The binder covers a largely hydrophobic helix face on a cyclase/dehydrase from Actinomycetota. Lysines and arginines border this face, and the site continues onto neighbouring strands and loops. The binder is a 68-residue miniprotein with three helices.

Target sequence: MIEIERVGRVNAPISDVWTVVSDANRAPDWFSFADRTDVIEGTGVGQRRTQHGRWDGKRSEIDQEIIEFIPDKLIAWKHTAERLNGKPAPVYSSSSVFRIELEPDGDATIVRLRTLQQPADTLRKIAMKLFGTRDITRRMEDSLHRLRSAVDGS

Starting binder: DEDFAEDFYEVIATLPPEVQELFAEFAAAYEDDDEEEQDRLEARLAELLDDYQDYVQEEMIRRYYASQ

Here is the predicted structure of the unmutated complex.
């Protein structure tokens, strides 16, 4: 299991932050992994989404299922499929989960972004550990930066 | 699988020799389940590999789709 984490402080109440990070339609406002996230069906746990973004000039699509949904505290999803320019992406992981964790800090909110990836085999694990972290950490840091502005407009 | 391994080692071979040597040390420590050595090497590798992570990812994707 490979875990990548970034933590940021957002100067807004936890319910305001939750309203932004839990809503797929708000992803373009803050979430640097997504240009758009579409809700396909459902609410809460079991909601299916498709995240649309870009990777290395290619259109990235990630089908997702919400697996944890605790208001003002936690939203998490697993990846159910990944595509680049409409083609199945190379498979590096047998499972991939993204988590957004909130914790109050006085009148502000501590936001934790986490990825949890189970490599498909040993060589992929080595490749992911050594070469697969910079893009994710860069997007997480940018997302936390953008989130501070996005909650001001909520 | 053999296609991923072949592509990965070909990309590693394009990196500077000192990076290739540290990768080989890390891979050996990993195969031996030597977690202390992995952690020690990872810190050194993180400094050296920072400039090559995007390159390696991009080359692996390029090679994957070229073979489709």

All structures here, and all verdicts on whether binding rises, falls or holds, come from computation rather than measurement. Each mutant carries replacements in the binder and is compared with the parent, the best design so far.

## Mutant 1

Phe23Ile + Leu49Arg + Asp50Glu + Tyr64Val is predicted to destabilize the complex severely. In the parent, Phe23 and Leu49 cover target Ile126, Leu130 and Phe131, Asp50 pairs with target Arg134, and Tyr64 rests on target Pro90. The mutant cannot be placed reliably on the target. Forcing arginine into a hydrophobic patch is a plausible cause, but the replacements cannot be separated.

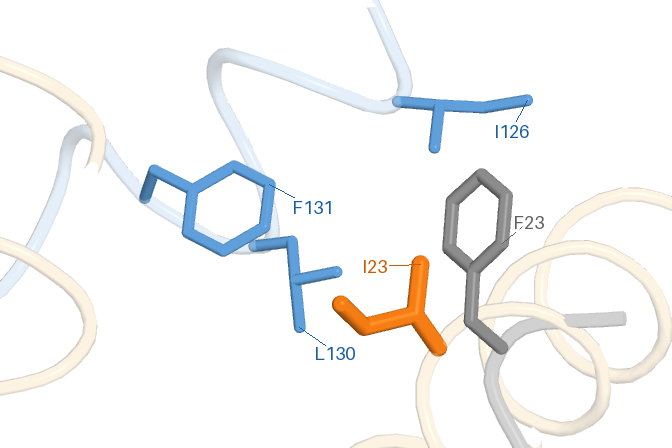
Phe23Ile near target Ile126, Leu130 and Phe131, with the old side chain gray, the new one orange and target residues blue. The close-ups each come from a single predicted structure, whose polar contacts are dashed; the description keeps to bonds found in a majority of the models.

## Mutant 2

Ile12Glu is predicted to weaken binding. Ile12, in helix 1, lies against target Phe131, whereas glutamate finds no lasting partner. A carboxylate is probably a poor substitute for hydrocarbon beside this ring.

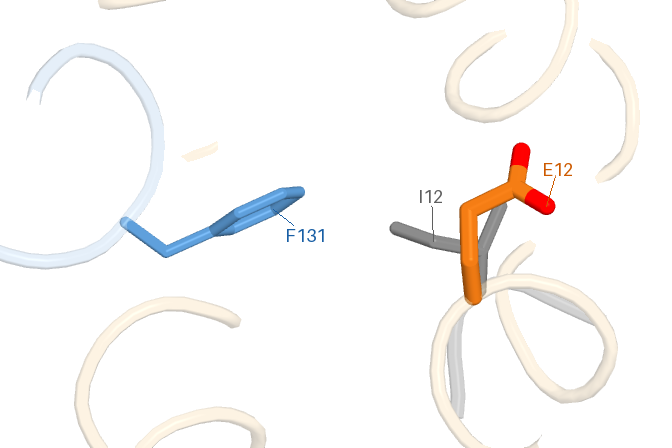
Ile12Glu beside target Phe131.

## Mutant 3

Asp1Ser is predicted to be tolerated, but is not carried forward. The terminal aspartate forms a salt bridge with target Arg124, which serine only grazes. That ion pair apparently contributes little, as is common at flexible chain ends.

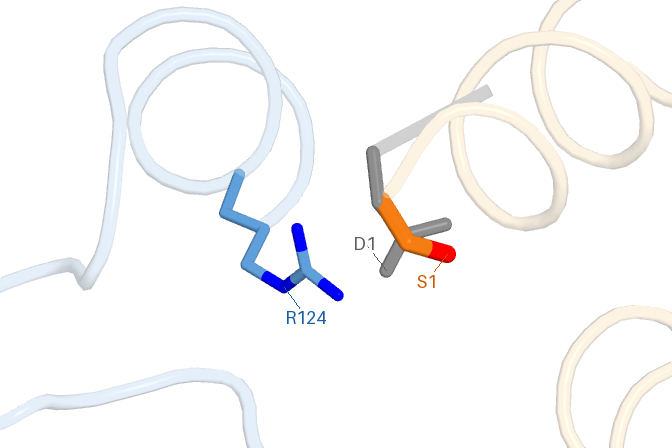
Asp1Ser beside target Arg124.

## Mutant 4

For Met60Ile, the prediction is much weaker binding. Both side chains, in helix 3, merely brush target Tyr92, so direct contacts do not explain the loss. Elsewhere, binder Gln57 gains contact with target Phe131, but binder Glu42 loses its salt bridge to target Lys129, and binder Gln53 its hydrogen bond to the target Arg134 backbone. The β-branched isoleucine may disturb how the helix sits.

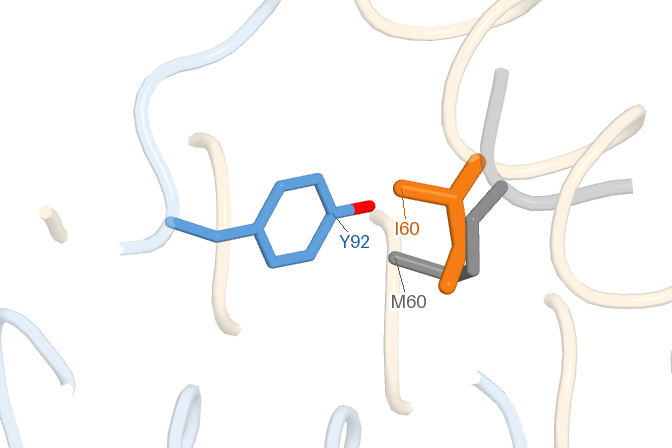
Met60Ile near target Tyr92.

## Mutant 5

Ala46Lys is predicted to stabilize the complex, and this mutant becomes the parent. Alanine at this helix 3 position has no consistent contact, while lysine reaches target Leu130 and hydrogen-bonds to the backbone of target Lys129. A long hydrocarbon stem with a polar tip plausibly suits the edge of a hydrophobic patch. Other contacts shift too: binder Glu42 settles against target Lys129, and binder Ile12 leaves target Phe131.

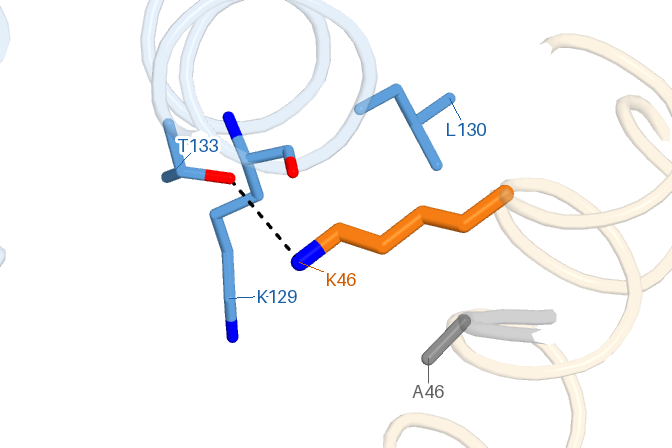
Ala46Lys with target Lys129, Leu130 and Thr133.

## Mutant 6

Val56Ala is predicted to be damaging. Alanine still meets target Phe131 from helix 3, but offers less surface. Although binder Phe4 and Gln53 gain contacts, binder Tyr9 loses target Leu123, and binder Phe23 and Phe26 lose target Leu130. Valine's bulk may help seat the wider hydrophobic face.

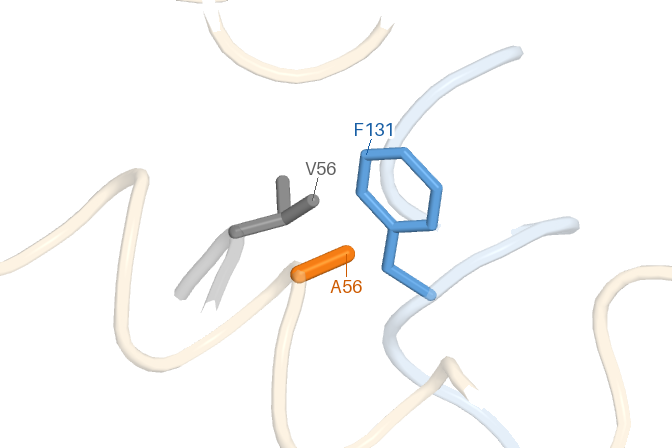
Val56Ala beside target Phe131.

## Mutant 7

Weaker binding is predicted for Ala5Val. Alanine in helix 1 scarcely reaches target Leu123, and valine makes fuller contact, so the contacts do not account for the result. Valine's lower helix propensity, or crowding, may outweigh the added packing.

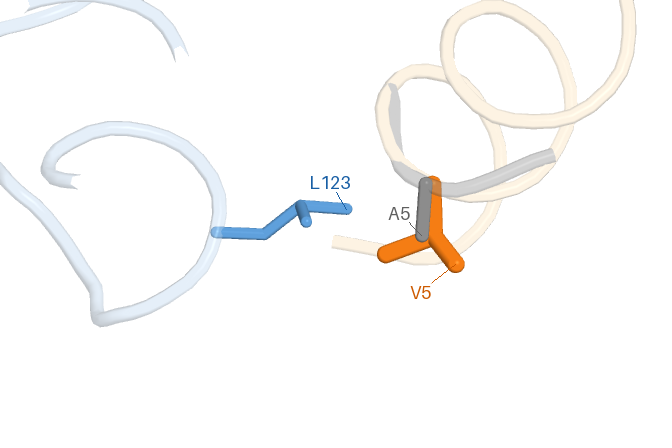
Ala5Val beside target Leu123.

## Mutant 8

Together, Ala5Gly + Tyr9Phe + Glu42Gln + Lys46Arg are predicted to destabilize the complex. Positions 5 and 9 meet target Leu123 much as before. Gln42 trades the salt bridge with target Lys129 for contact with target Leu130, and Arg46 holds none of lysine's contacts. The lost polar interactions could be responsible, as could a flexible glycine within a helix.

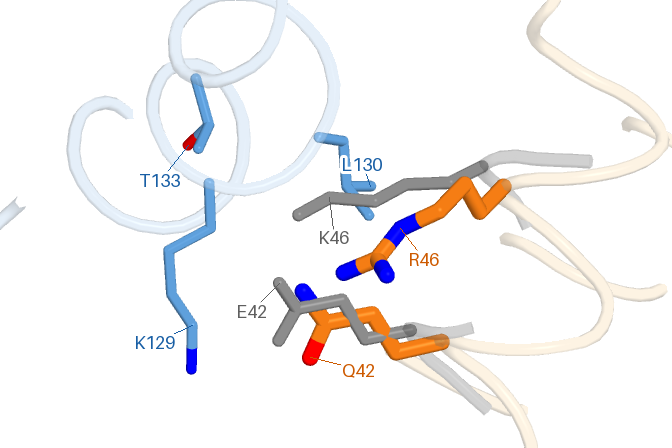
Lys46Arg and Glu42Gln with target Lys129, Leu130 and Thr133.

## Mutant 9

Asp50Glu is predicted to strengthen binding and joins Lys46 in the parent. Either acid forms a salt bridge from helix 3 to target Arg134, so the contacts show no obvious gain. Glutamate's longer reach or greater helix propensity may help. This replacement was also part of mutant 1, showing how a combination can hide a useful change.

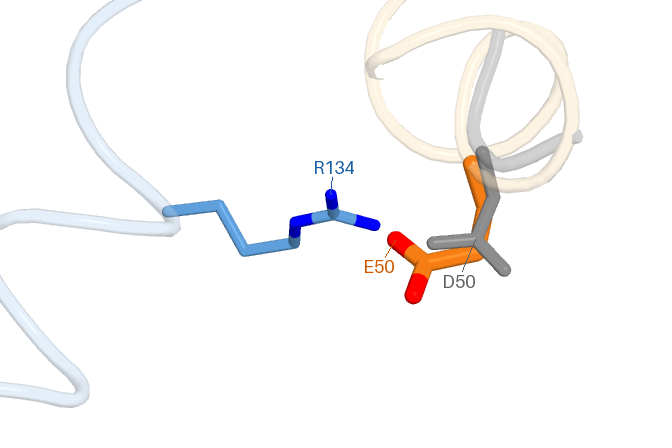
Asp50Glu beside target Arg134.

## Mutant 10

Glu58Gln is predicted to leave binding about the same, and the parent keeps glutamate. Glu58, in helix 3, sits close to the similarly charged target Asp56, while glutamine hydrogen-bonds to it. Relieving the repulsion looks attractive, but water may already screen it.

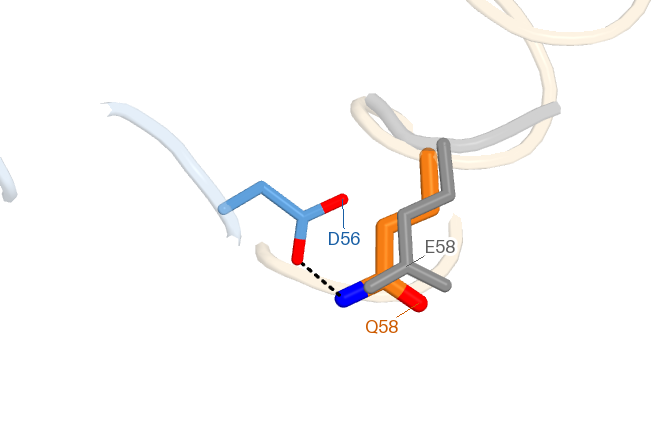
Glu58Gln beside target Asp56.

## Mutant 11

Gln53Tyr is predicted to be neutral and is not retained. From helix 3, glutamine touches target Phe131 and hydrogen-bonds to the target backbone at Leu130. Tyrosine instead bonds to the backbone of target Phe131 and Arg134 and lies against both. The two arrangements seem to be of similar worth.

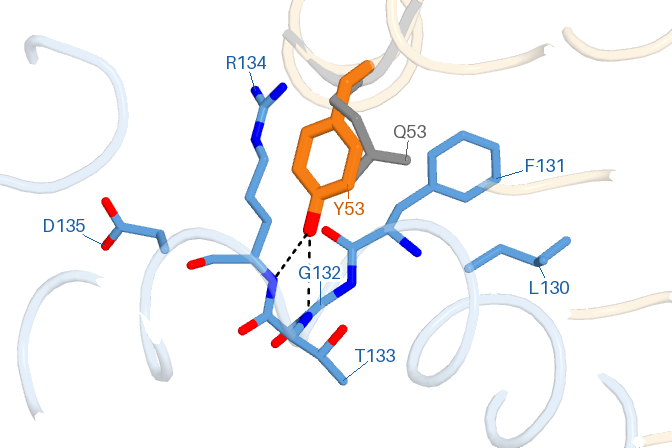
Gln53Tyr with the target segment from Leu130 to Asp135.

## Mutant 12

Phe23His is predicted to be highly damaging. Phenylalanine in helix 2 presses against target Ile126 and Leu130, which histidine hardly reaches. The salt bridge from binder Glu50 to target Arg134 also disappears. A smaller, more polar ring probably covers these aliphatic side chains poorly.

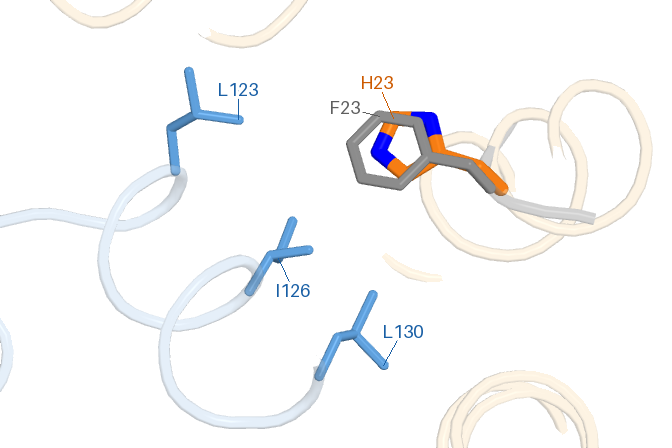
Phe23His with target Leu123, Ile126 and Leu130.

## Mutant 13

With Tyr65Asn, the complex is predicted to be strongly destabilized. Tyrosine, late in helix 3, lies along target Lys87 and hydrogen-bonds to the target backbone at Lys87 and Pro88. Asparagine keeps only a glancing contact with Lys87, and seems too short to hold this loop, with nothing gained in exchange.

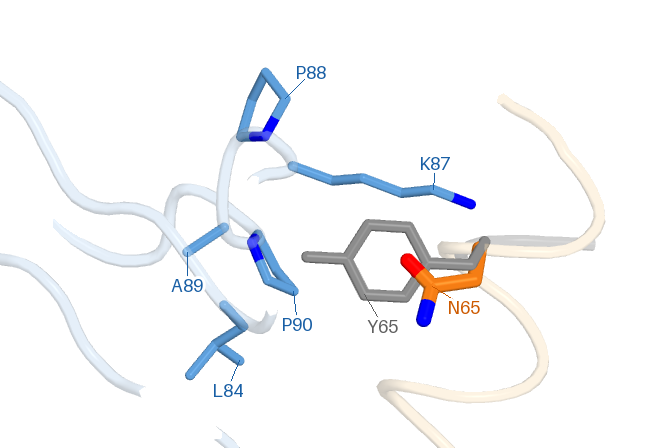
Tyr65Asn with target Leu84 and Lys87 through Pro90.

## Mutant 14

Lys46Gln is predicted to weaken binding sharply. In the current parent, lysine only skims target Lys129, Leu130 and Thr133, whereas glutamine hydrogen-bonds to the Lys129 backbone. That bond alone is therefore unlikely to explain lysine's earlier benefit. Lysine's charge and shape may matter, or its effect on helix 2: here binder Phe26 loses target Leu130, and binder Tyr30 loses target Lys125 and Lys129.

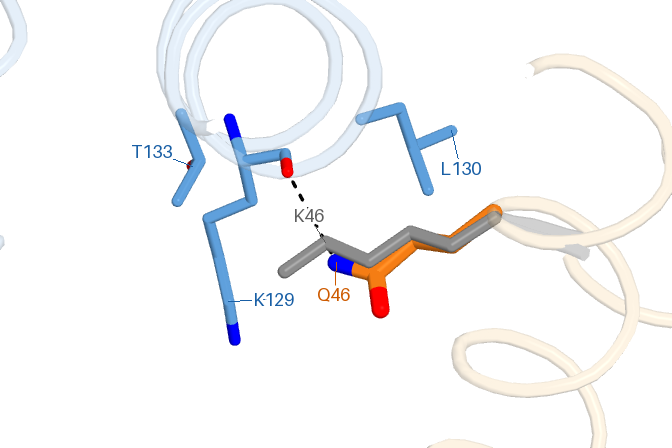
Lys46Gln with target Lys129, Leu130 and Thr133.

## Mutant 15

A large loss of binding is predicted for Phe4Leu. The helix 1 phenylalanine spans target Tyr92, Leu123 and Arg124, and leucine retains only Arg124. Hydrophobicity alone seems insufficient where a broad ring bridges the target's loop and helix.

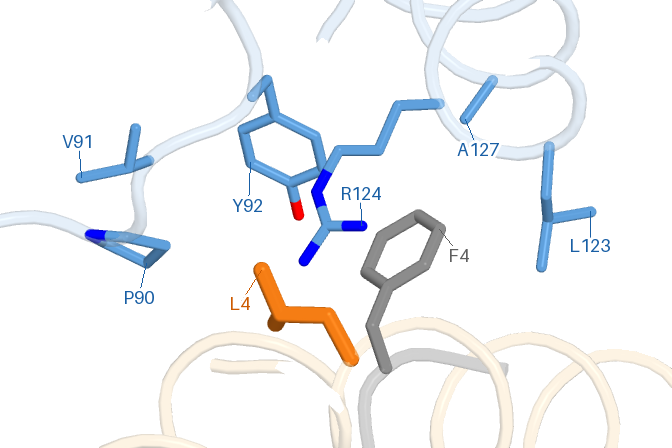
Phe4Leu with target residues including Tyr92, Leu123 and Arg124.

## Mutant 16

Phe4Tyr + Gln53Thr + Asp54Leu + Tyr65Trp is predicted to be very damaging. Tyr4 preserves phenylalanine's contacts, and Leu54 removes a like charge near target Asp56. Thr53, however, loses the hydrogen bond to the target Leu130 backbone, while Trp65 gains target Leu84 but gives up the bond to the target Lys87 backbone. Those lost bonds may contribute, though no single replacement can be blamed.

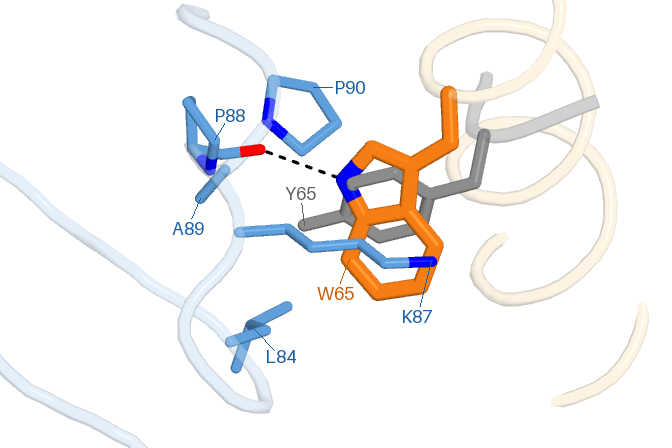
Tyr65Trp with target Leu84 and Lys87 through Pro90.

## Mutant 17

Glu2Asp + Tyr30Phe + Glu58Gln + Tyr65Glu is predicted to be advantageous, and all four are kept. Position 2 has no persistent target contact in either form. Phe30 covers target Thr122, Lys125, Ile126 and Lys129 as tyrosine does, and Gln58 removes a negative charge beside target Asp56, a change that is neutral alone.

Glu65 abandons tyrosine's loop contacts and only grazes target Lys58. Meanwhile, binder Tyr64 gains a hydrogen bond to the target Pro88 backbone and binder Ile61 reaches target Leu84, although binder Glu50 loses its salt bridge. The neighbours may compensate for Tyr65 in a way not seen with asparagine, but the gain belongs to the set as a whole.

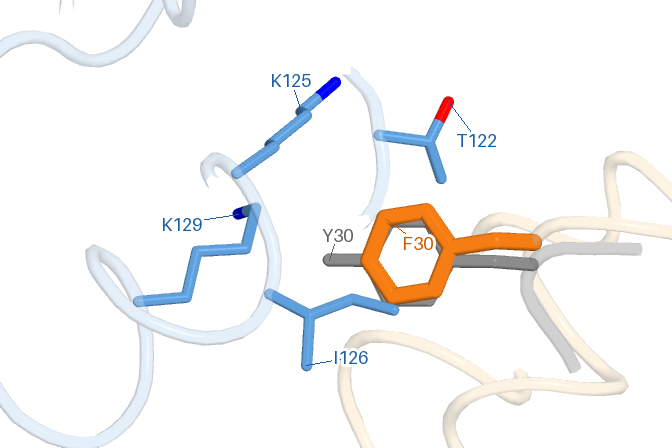
Tyr30Phe with target Thr122, Lys125, Ile126 and Lys129.

## What the target asks of a binder

The best design overall is mutant 17, which has a confidently modelled interface and is predicted to bind far more strongly than the starting binder. It carries Glu2Asp + Tyr30Phe + Ala46Lys + Asp50Glu + Glu58Gln + Tyr65Glu.

Final binder: DDDFAEDFYEVIATLPPEVQELFAEFAAAFEDDDEEEQDRLEARLKELLEDYQDYVQQEMIRRYEASQ

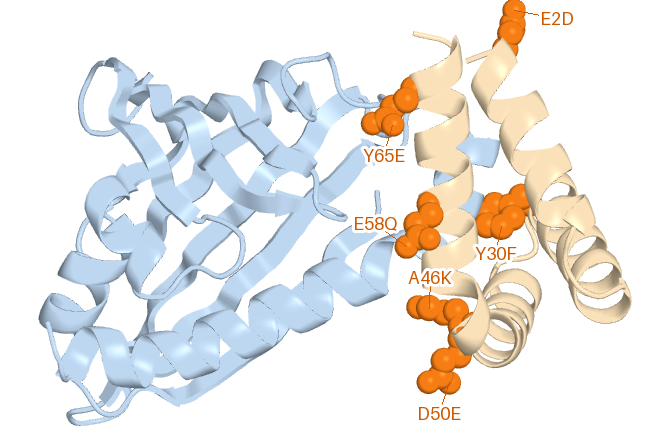
The final complex, with the target pale blue, the binder pale orange and side chains that differ from the start as orange spheres.

The predictions favor broad hydrophobic cover for target Leu123, Ile126, Leu130 and Phe131. Single replacements support phenylalanine at binder positions 4 and 23, valine over alanine at 56, and a nonpolar residue at 12. Binder Phe8, Tyr9, Phe26, Phe30, Leu45 and Leu49 complete this face in the model, while Ile61 and Tyr64 hold the region around target Pro90.

At the rim, the predictions favor lysine at binder position 46 and glutamate at 50, though no constant contact explains either. Binder Glu42 and Asp54 supply the final salt bridges to target Lys129 and Arg134. Position 53 accepts glutamine or tyrosine, both of which bond to the target backbone, and positions 1 and 58 tolerate losing their charge.

The predictions disfavor smaller or more polar side chains on the hydrophobic face, β-branched replacements for binder Ala5 and Met60, and, it appears, giving up the Tyr65 loop contacts without compensation.